# Designing a minibinder for a Wohlfahrtiimonas DUF3892 domain-containing protein

Target sequence: MTTADFYIYKIKKDAQGNIAGARIRRVDVDQTGKISVKSSRYAIKSLLCDLLKTQKIAFATAHYAKNQKLWTPMHAVNLVIIGDAEYLRIDEAEIAKDDLGQLPEFL

Starting binder sequence: DPMLEEAKREYDDAFGNAPKEGEIVSIFLIQPDGRYSVHTFQKQNNKRVLLSAVSKSLKELIDYLLQ

Predicted starting complex, target first:
Amino acid sequence: MTTADFYIYKIKKDAQGNIAGARIRRVDVDQTGKISVKSSRYAIKSLLCDLLKTQKIAFATAHYAKNQKLWTPMHAVNLVIIGDAEYLRIDEAEIAKDDLGQLPEFL
Amino acid sequence: DPMLEEAKREYDDAFGNAPKEGEIVSIFLIQPDGRYSVHTFQKQNNKRVLLSAVSKSLKELIDYLLQ
């Protein structure tokens, strides 16, 4: 099970198809493993990268499983740095492109 | 205030009319000076209403996010 402080569950892409920003929600897990997901927030990509660089806040992609009425974490989010450029990826590939897998998008 | 106008635009793009009455959401942006803005809105009478706008350092932002 992927653990995280925040779930990324919806993304905004820029004209190049990279991530401009994301909707995130704070995650609490109780002693029984029940996930409680708090209010939604929006953060631009560079802010998410700054947070990941601190190594104090973990992010994971997630979706809401309607049939189970539960949030389902999918993949840990990694920061990949190539030169001065920063990318958000669900793998560890050194590829100069954001890739958070299949997430709903907004404009 | 350019940060406020940007936060309103990002709210409309990210949330539109989806928040329910009374729901609170925050928009996190980076200011030109490298600090972080947090604009908090509440849906009131079918309108987004600004509740607070603050500027935070990275440390303050981390503390805020992990509270």

Every structure and every shift in binding described here is a computed prediction, and none has been measured.

## The patch around target L47

Binder L61, in the second helix, rests against target L47 and L51. What is the expected effect of L61A on binding?

Result: Probably little or none, so the starting design remains the parent, the best design so far and the one the next mutant is made from. A61 only grazes target L47. Other contacts shift: binder I30 leaves target S46 and L47, binder L58 trades target T54 for D50, and binder L29 and I62 reach target Y42 and L51, respectively. These gains may offset the losses.

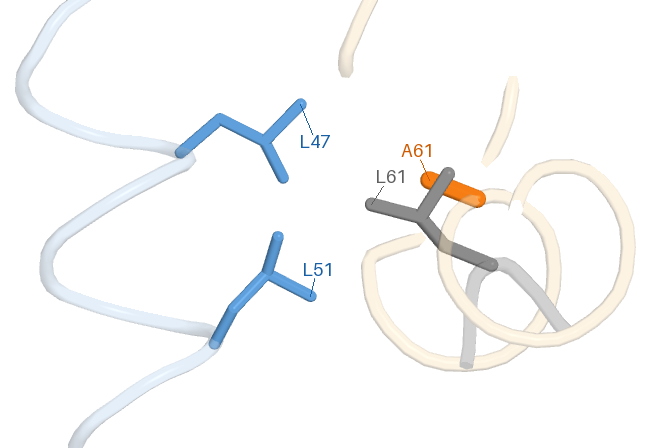
L61A beside target L47 and L51, with the old side chain in gray, the new one in orange and target residues in blue. Dashes in these pictures mark polar contacts in a single prediction; a bond that most other predictions lack is treated as absent in the text.

Binder L29, in the first strand, makes only glancing contact with target I44 and L47. Does L29F reduce the predicted affinity?

Result: Yes, predicted affinity falls, and the parent is kept. The mutant cannot be placed on the target with confidence, so its contacts offer no explanation. The ring may simply be too bulky here.

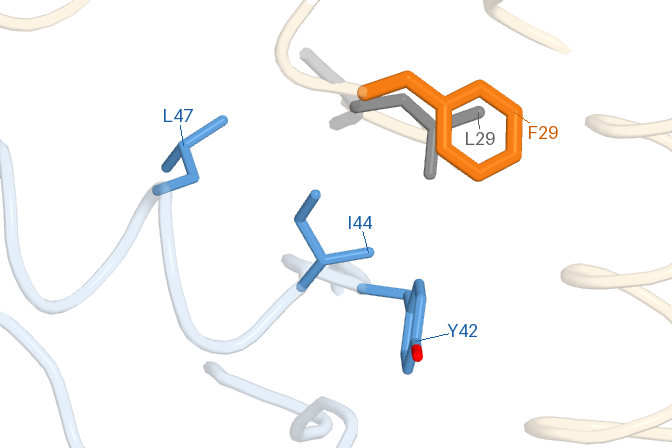
L29F laid onto the parent's pose, near target Y42, I44 and L47.

Next along the strand, binder I30 sits against target I44, S46 and L47. Is the I30F mutant predicted to be the better binder?

Result: No, it is predicted to be far worse than the parent, and isoleucine stays. No reliable bound arrangement emerges. A large, rigid ring plausibly fails to fit where a compact, branched side chain meets the target.

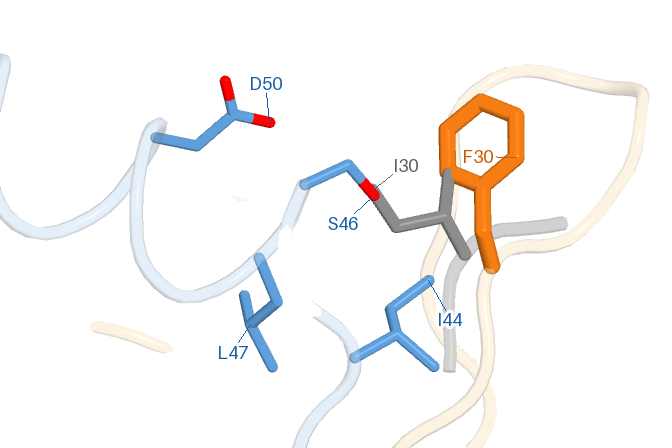
I30F with target I44, S46, L47 and D50.

## Near target K12 and Y42

In the first helix, binder D13 forms a salt bridge with target K12 and touches target L107. Is the D13Y mutant expected to bind less or more avidly than the parent?

Result: Less avidly, by prediction, so the change is dropped. Y13 lies against target K12, but the salt bridge and the L107 contact are gone, and binder L61 loses target L51. A neutral ring seems a poor substitute for a negative charge beside this lysine.

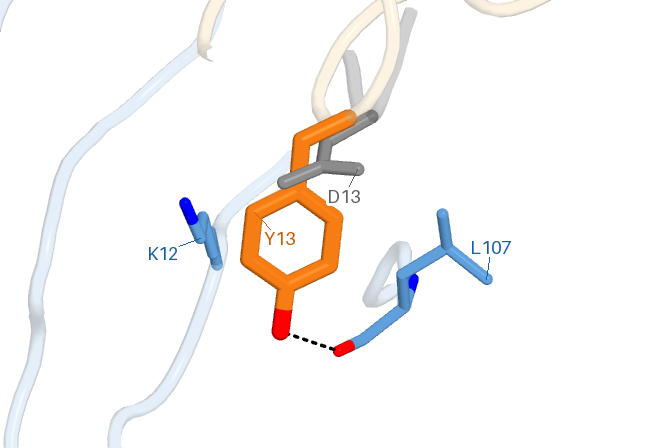
D13Y with target K12 and L107.

Binder S26, in the first strand, shares a backbone hydrogen bond with target Y42. How is binding expected to respond to S26V?

Result: It probably weakens, and serine is retained. V26 keeps the bond and adds contact with target R41. Farther away, however, binder L65 and L66 lose their backbone hydrogen bonds to target R26, and L66 leaves target D5. The branched side chain may tilt the binder enough to loosen the end of its second helix.

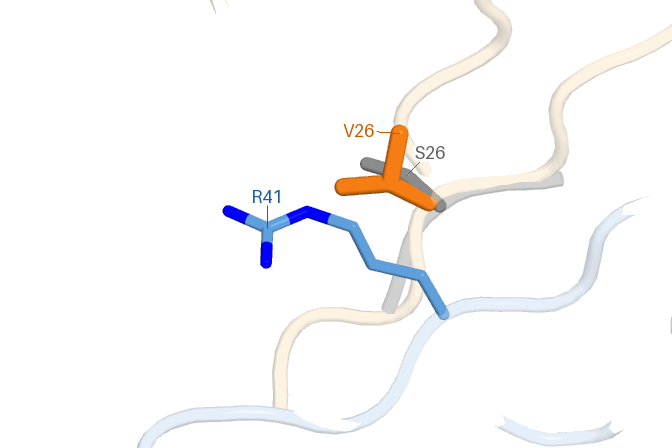
S26V beside target R41.

## Along the target helix

Binder I62, in the second helix, contacts target T54 and the loop residues K56 and I57 that follow it. Does I62V lower the computed affinity?

Result: No, computed affinity rises, and this mutant becomes the parent. V62 still meets target K56 and I57 but no longer reaches T54. No new contact accounts for the gain. Perhaps a side chain shorter by one carbon sits more comfortably against the loop.

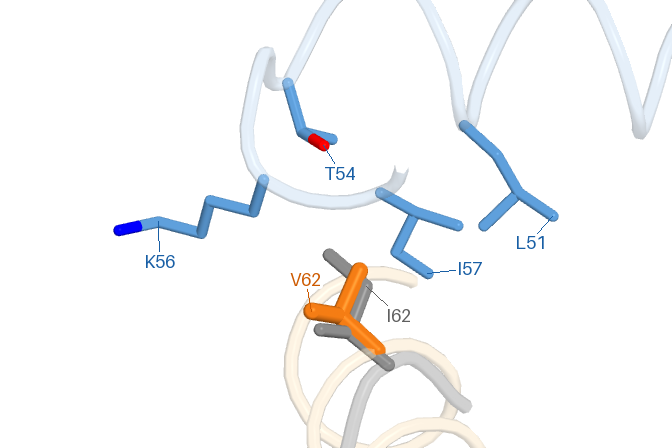
I62V with target L51, T54, K56 and I57.

Binder I30 touches target I44, S46 and L47, where a target strand leads into the helix. Is I30P predicted to improve on the new parent?

Result: No, it is predicted to bind worse and is set aside. P30 makes no lasting contact with the target, and binder E10 loses its salt bridge to target K12 along with its hydrogen bond and packing with target Y42. Proline restricts the backbone and lacks an amide hydrogen, so it may distort the strand as well as remove packing.

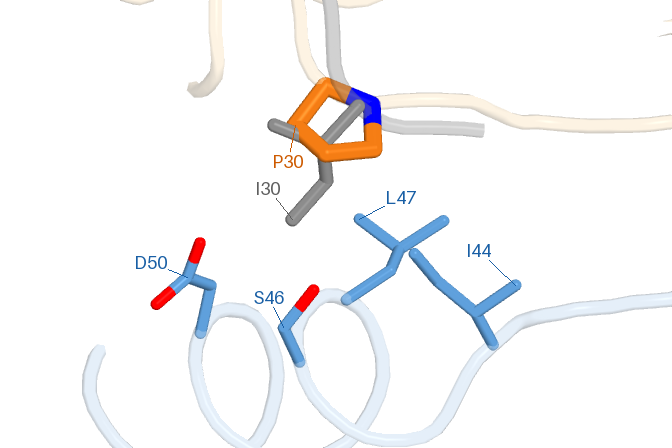
I30P with target I44, S46, L47 and D50.

## The loop near target R23

Binder A18 lies in the loop after the first helix and has no consistent contact with the target. Should we expect the A18E mutant to bind less or more avidly than the parent?

Result: Far more avidly, according to the prediction, and A18E joins I62V in the parent. E18 forms a salt bridge with target R23. Binder D13 also packs against target K12, and the backbone hydrogen bond between binder F28 and target I44, seen in the starting design, is back. The new charge pair is the likeliest source of the gain, since it engages an arginine that binder A14 and F15 already touch.

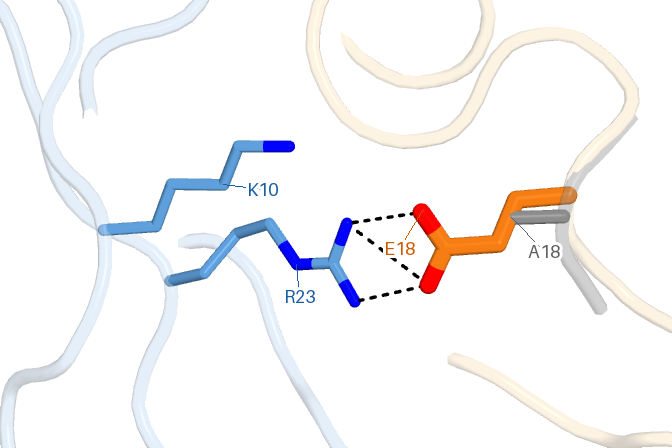
A18E with target K10 and R23.

Binder E18 now pairs with target R23, and aspartate offers the same charge on a shorter side chain. What is the expected outcome of E18D?

Result: Probably much weaker binding, so glutamate stays. D18 still forms the salt bridge, but the backbone bond between binder F28 and target I44 is lost. One reading is that the shorter side chain reaches the arginine only by straining the fit elsewhere. Charge alone appears insufficient here.

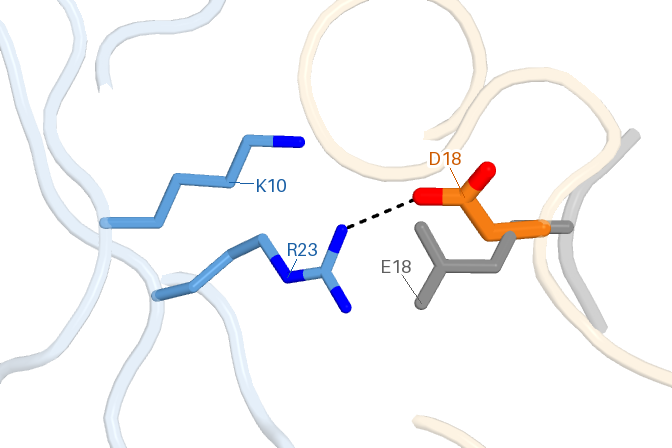
E18D with target K10 and R23.

## The paired strands

Binder I30 contacts target I44, S46 and L47, just beyond the stretch where binder and target strands pair. Is the I30V mutant predicted to bind better than the parent?

Result: No, the two are predicted to be comparable, and the parent stands. V30 keeps target I44 and L47 while giving up S46, and binder F28 gains packing with target Y42. Valine shares isoleucine's branching next to the backbone, which suits strands and probably preserves the essential fit.

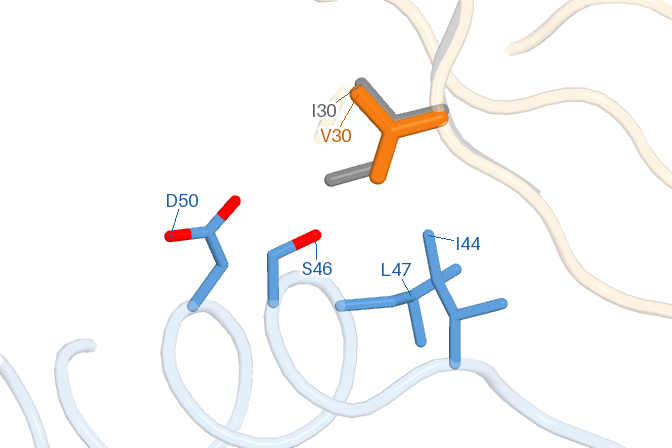
I30V with target I44, S46, L47 and D50.

Tyrosine would put a hydroxyl-bearing ring where binder I30 meets target I44, S46 and L47. Does I30Y reduce the modelled affinity?

Result: Yes, modelled affinity drops sharply, and the change is discarded. Y30 holds on to target I44 alone. Binder L58 gains target D50, but the bond from binder F28 to target I44 disappears, as does packing of binder D13 and L61 with target K12 and L51, respectively. Together with I30F, this suggests that the site has too little room for an aromatic ring.

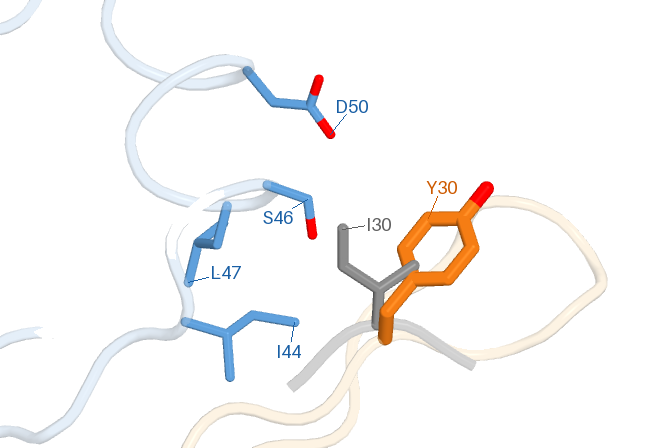
I30Y with target I44, S46, L47 and D50.

In the same strand, binder I27 leans on target Y42. Is the I27M mutant predicted to hold the target less or more tightly than the parent?

Result: Less tightly, by prediction, so isoleucine is kept. M27 still touches target Y42, and binder F28 and L29 now pack there too, while binder D13 shifts its packing from target K12 to L107. These contacts do not readily explain the decline. Flexible, unbranched methionine may support the strand less well.

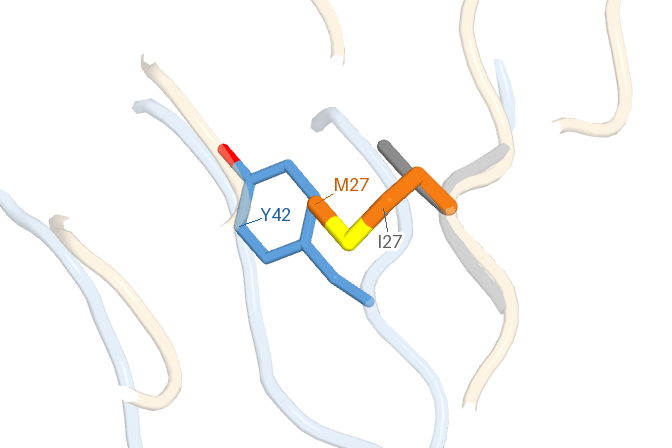
I27M beside target Y42.

## The second helix and first strand

Binder L58, in the second helix, lies against target T54. What is L58W expected to do to binding?

Result: It probably weakens binding greatly, and leucine remains. The mutant's position on the target is too uncertain for its contacts to be read. Tryptophan, the largest side chain, may crowd the space between the binder and target helices.

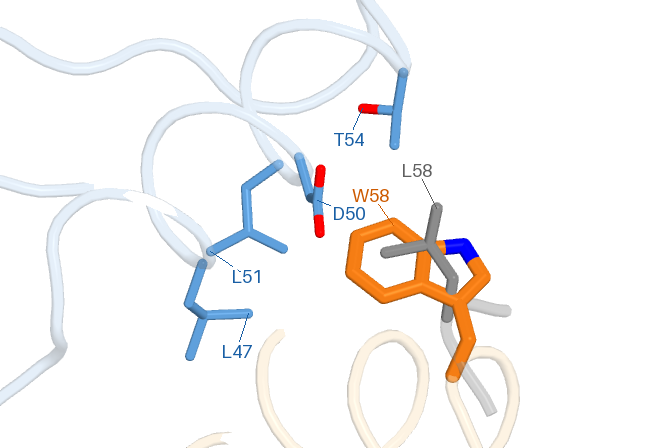
L58W with target L47, D50, L51 and T54.

In the first strand, valine would shorten binder I27, which rests on target Y42. Does I27V cost any predicted affinity?

Result: No, predicted affinity stays about level, and the parent is unchanged. V27 only brushes target Y42. Since methionine keeps that contact yet fares worse, branching next to the backbone may matter more here than close contact with the ring.

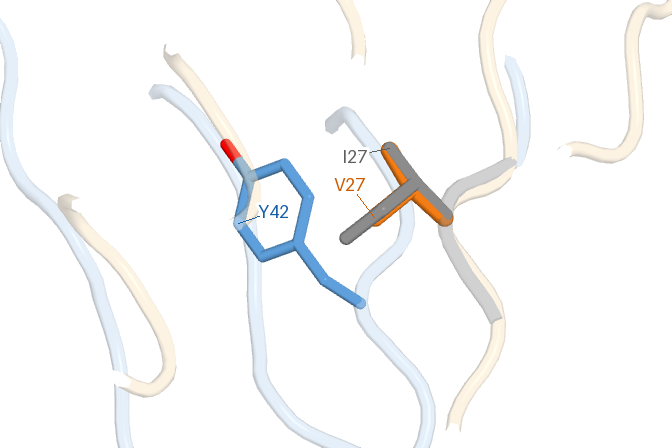
I27V beside target Y42.

In the second helix, binder L61 touches both L47 and L51 of the target. Is L61Y predicted to make a better binder?

Result: No, predicted binding is similar, and leucine is kept. Y61 retains target L51 but not L47. Binder S26 gains a backbone hydrogen bond with target S40, and binder F28 and V62 reach target I24 and T54, respectively. Meanwhile, binder E10 loses its polar links to target K12 and Y42, and binder D13 stops packing against that lysine. As with L61A, the interface seems to adjust with little net effect.

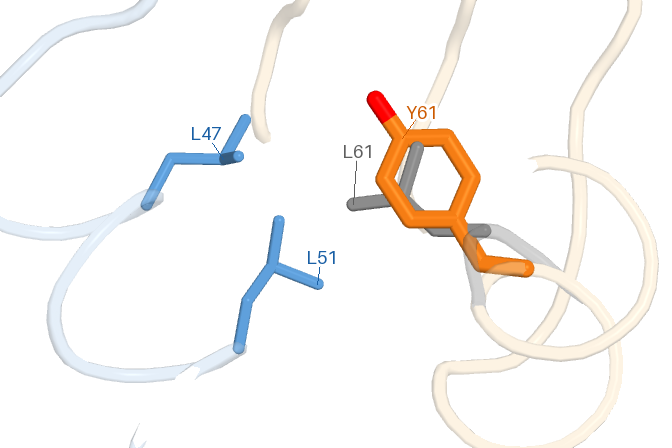
L61Y with target L47 and L51.

Binder F28, in the first strand, packs against target R41, A43 and L47, and its backbone hydrogen-bonds to that of target Y42 and I44. Is the F28L mutant expected to bind less or more avidly than the parent?

Result: More avidly, as computed, so the change is carried forward. L28 preserves all of those contacts, and binder L65 now reaches target R41. Leucine seems to cover the same surface with less bulk, perhaps letting the second helix settle closer.

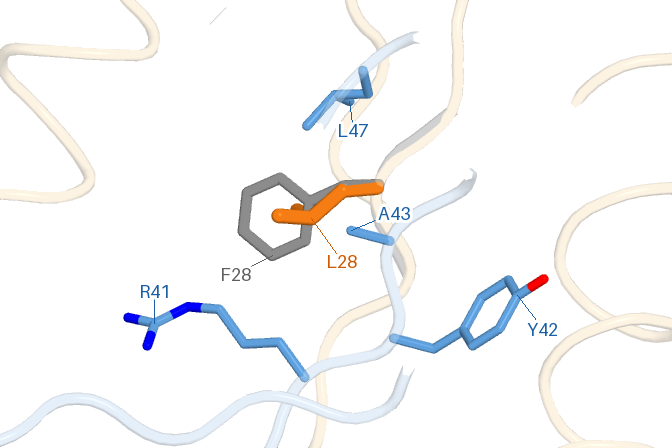
F28L with target R41, Y42, A43 and L47.

## The whole interface

The best design combines A18E, F28L and I62V. It is predicted to bind far better than the starting design, and its interface is modelled with confidence.

Final binder sequence: DPMLEEAKREYDDAFGNEPKEGEIVSILLIQPDGRYSVHTFQKQNNKRVLLSAVSKSLKELVDYLLQ

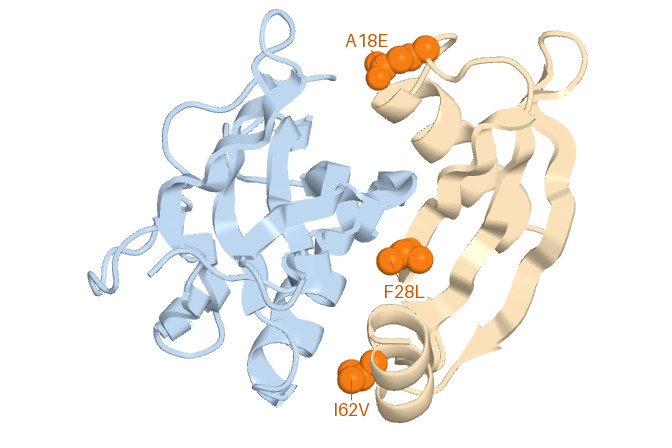
The final complex, with the target in pale blue, the binder in pale orange and the side chains changed by A18E, F28L and I62V as orange spheres.

The predictions favor a binder strand that pairs with target Y42 and I44 through the backbones of binder S26 and L28. Along this strand they prefer serine to valine at 26, leucine to phenylalanine at 28 and 29, and isoleucine or valine at 27 and 30.

They also favor acidic side chains facing the target's basic ones: binder E10 and D13 at target K12, and especially binder E18 at target R23. Nearby, binder A14 and F15 cover target R23 and Y42, although no mutant tests those two binder positions.

Along the target helix and adjoining loop, the favored design uses moderately sized hydrophobic residues, with leucine at binder position 58 and valine at 62, while 61 tolerates alanine or tyrosine as well as leucine. Binder Y36, L65, L66 and Q67, all unvaried, complete the modelled interface.

In the binder, the predictions argue most strongly against aromatic rings at 30, tryptophan at 58 and the shorter aspartate at 18. They also disfavor proline at 30, methionine at 27 and trading the charge at 13 for tyrosine.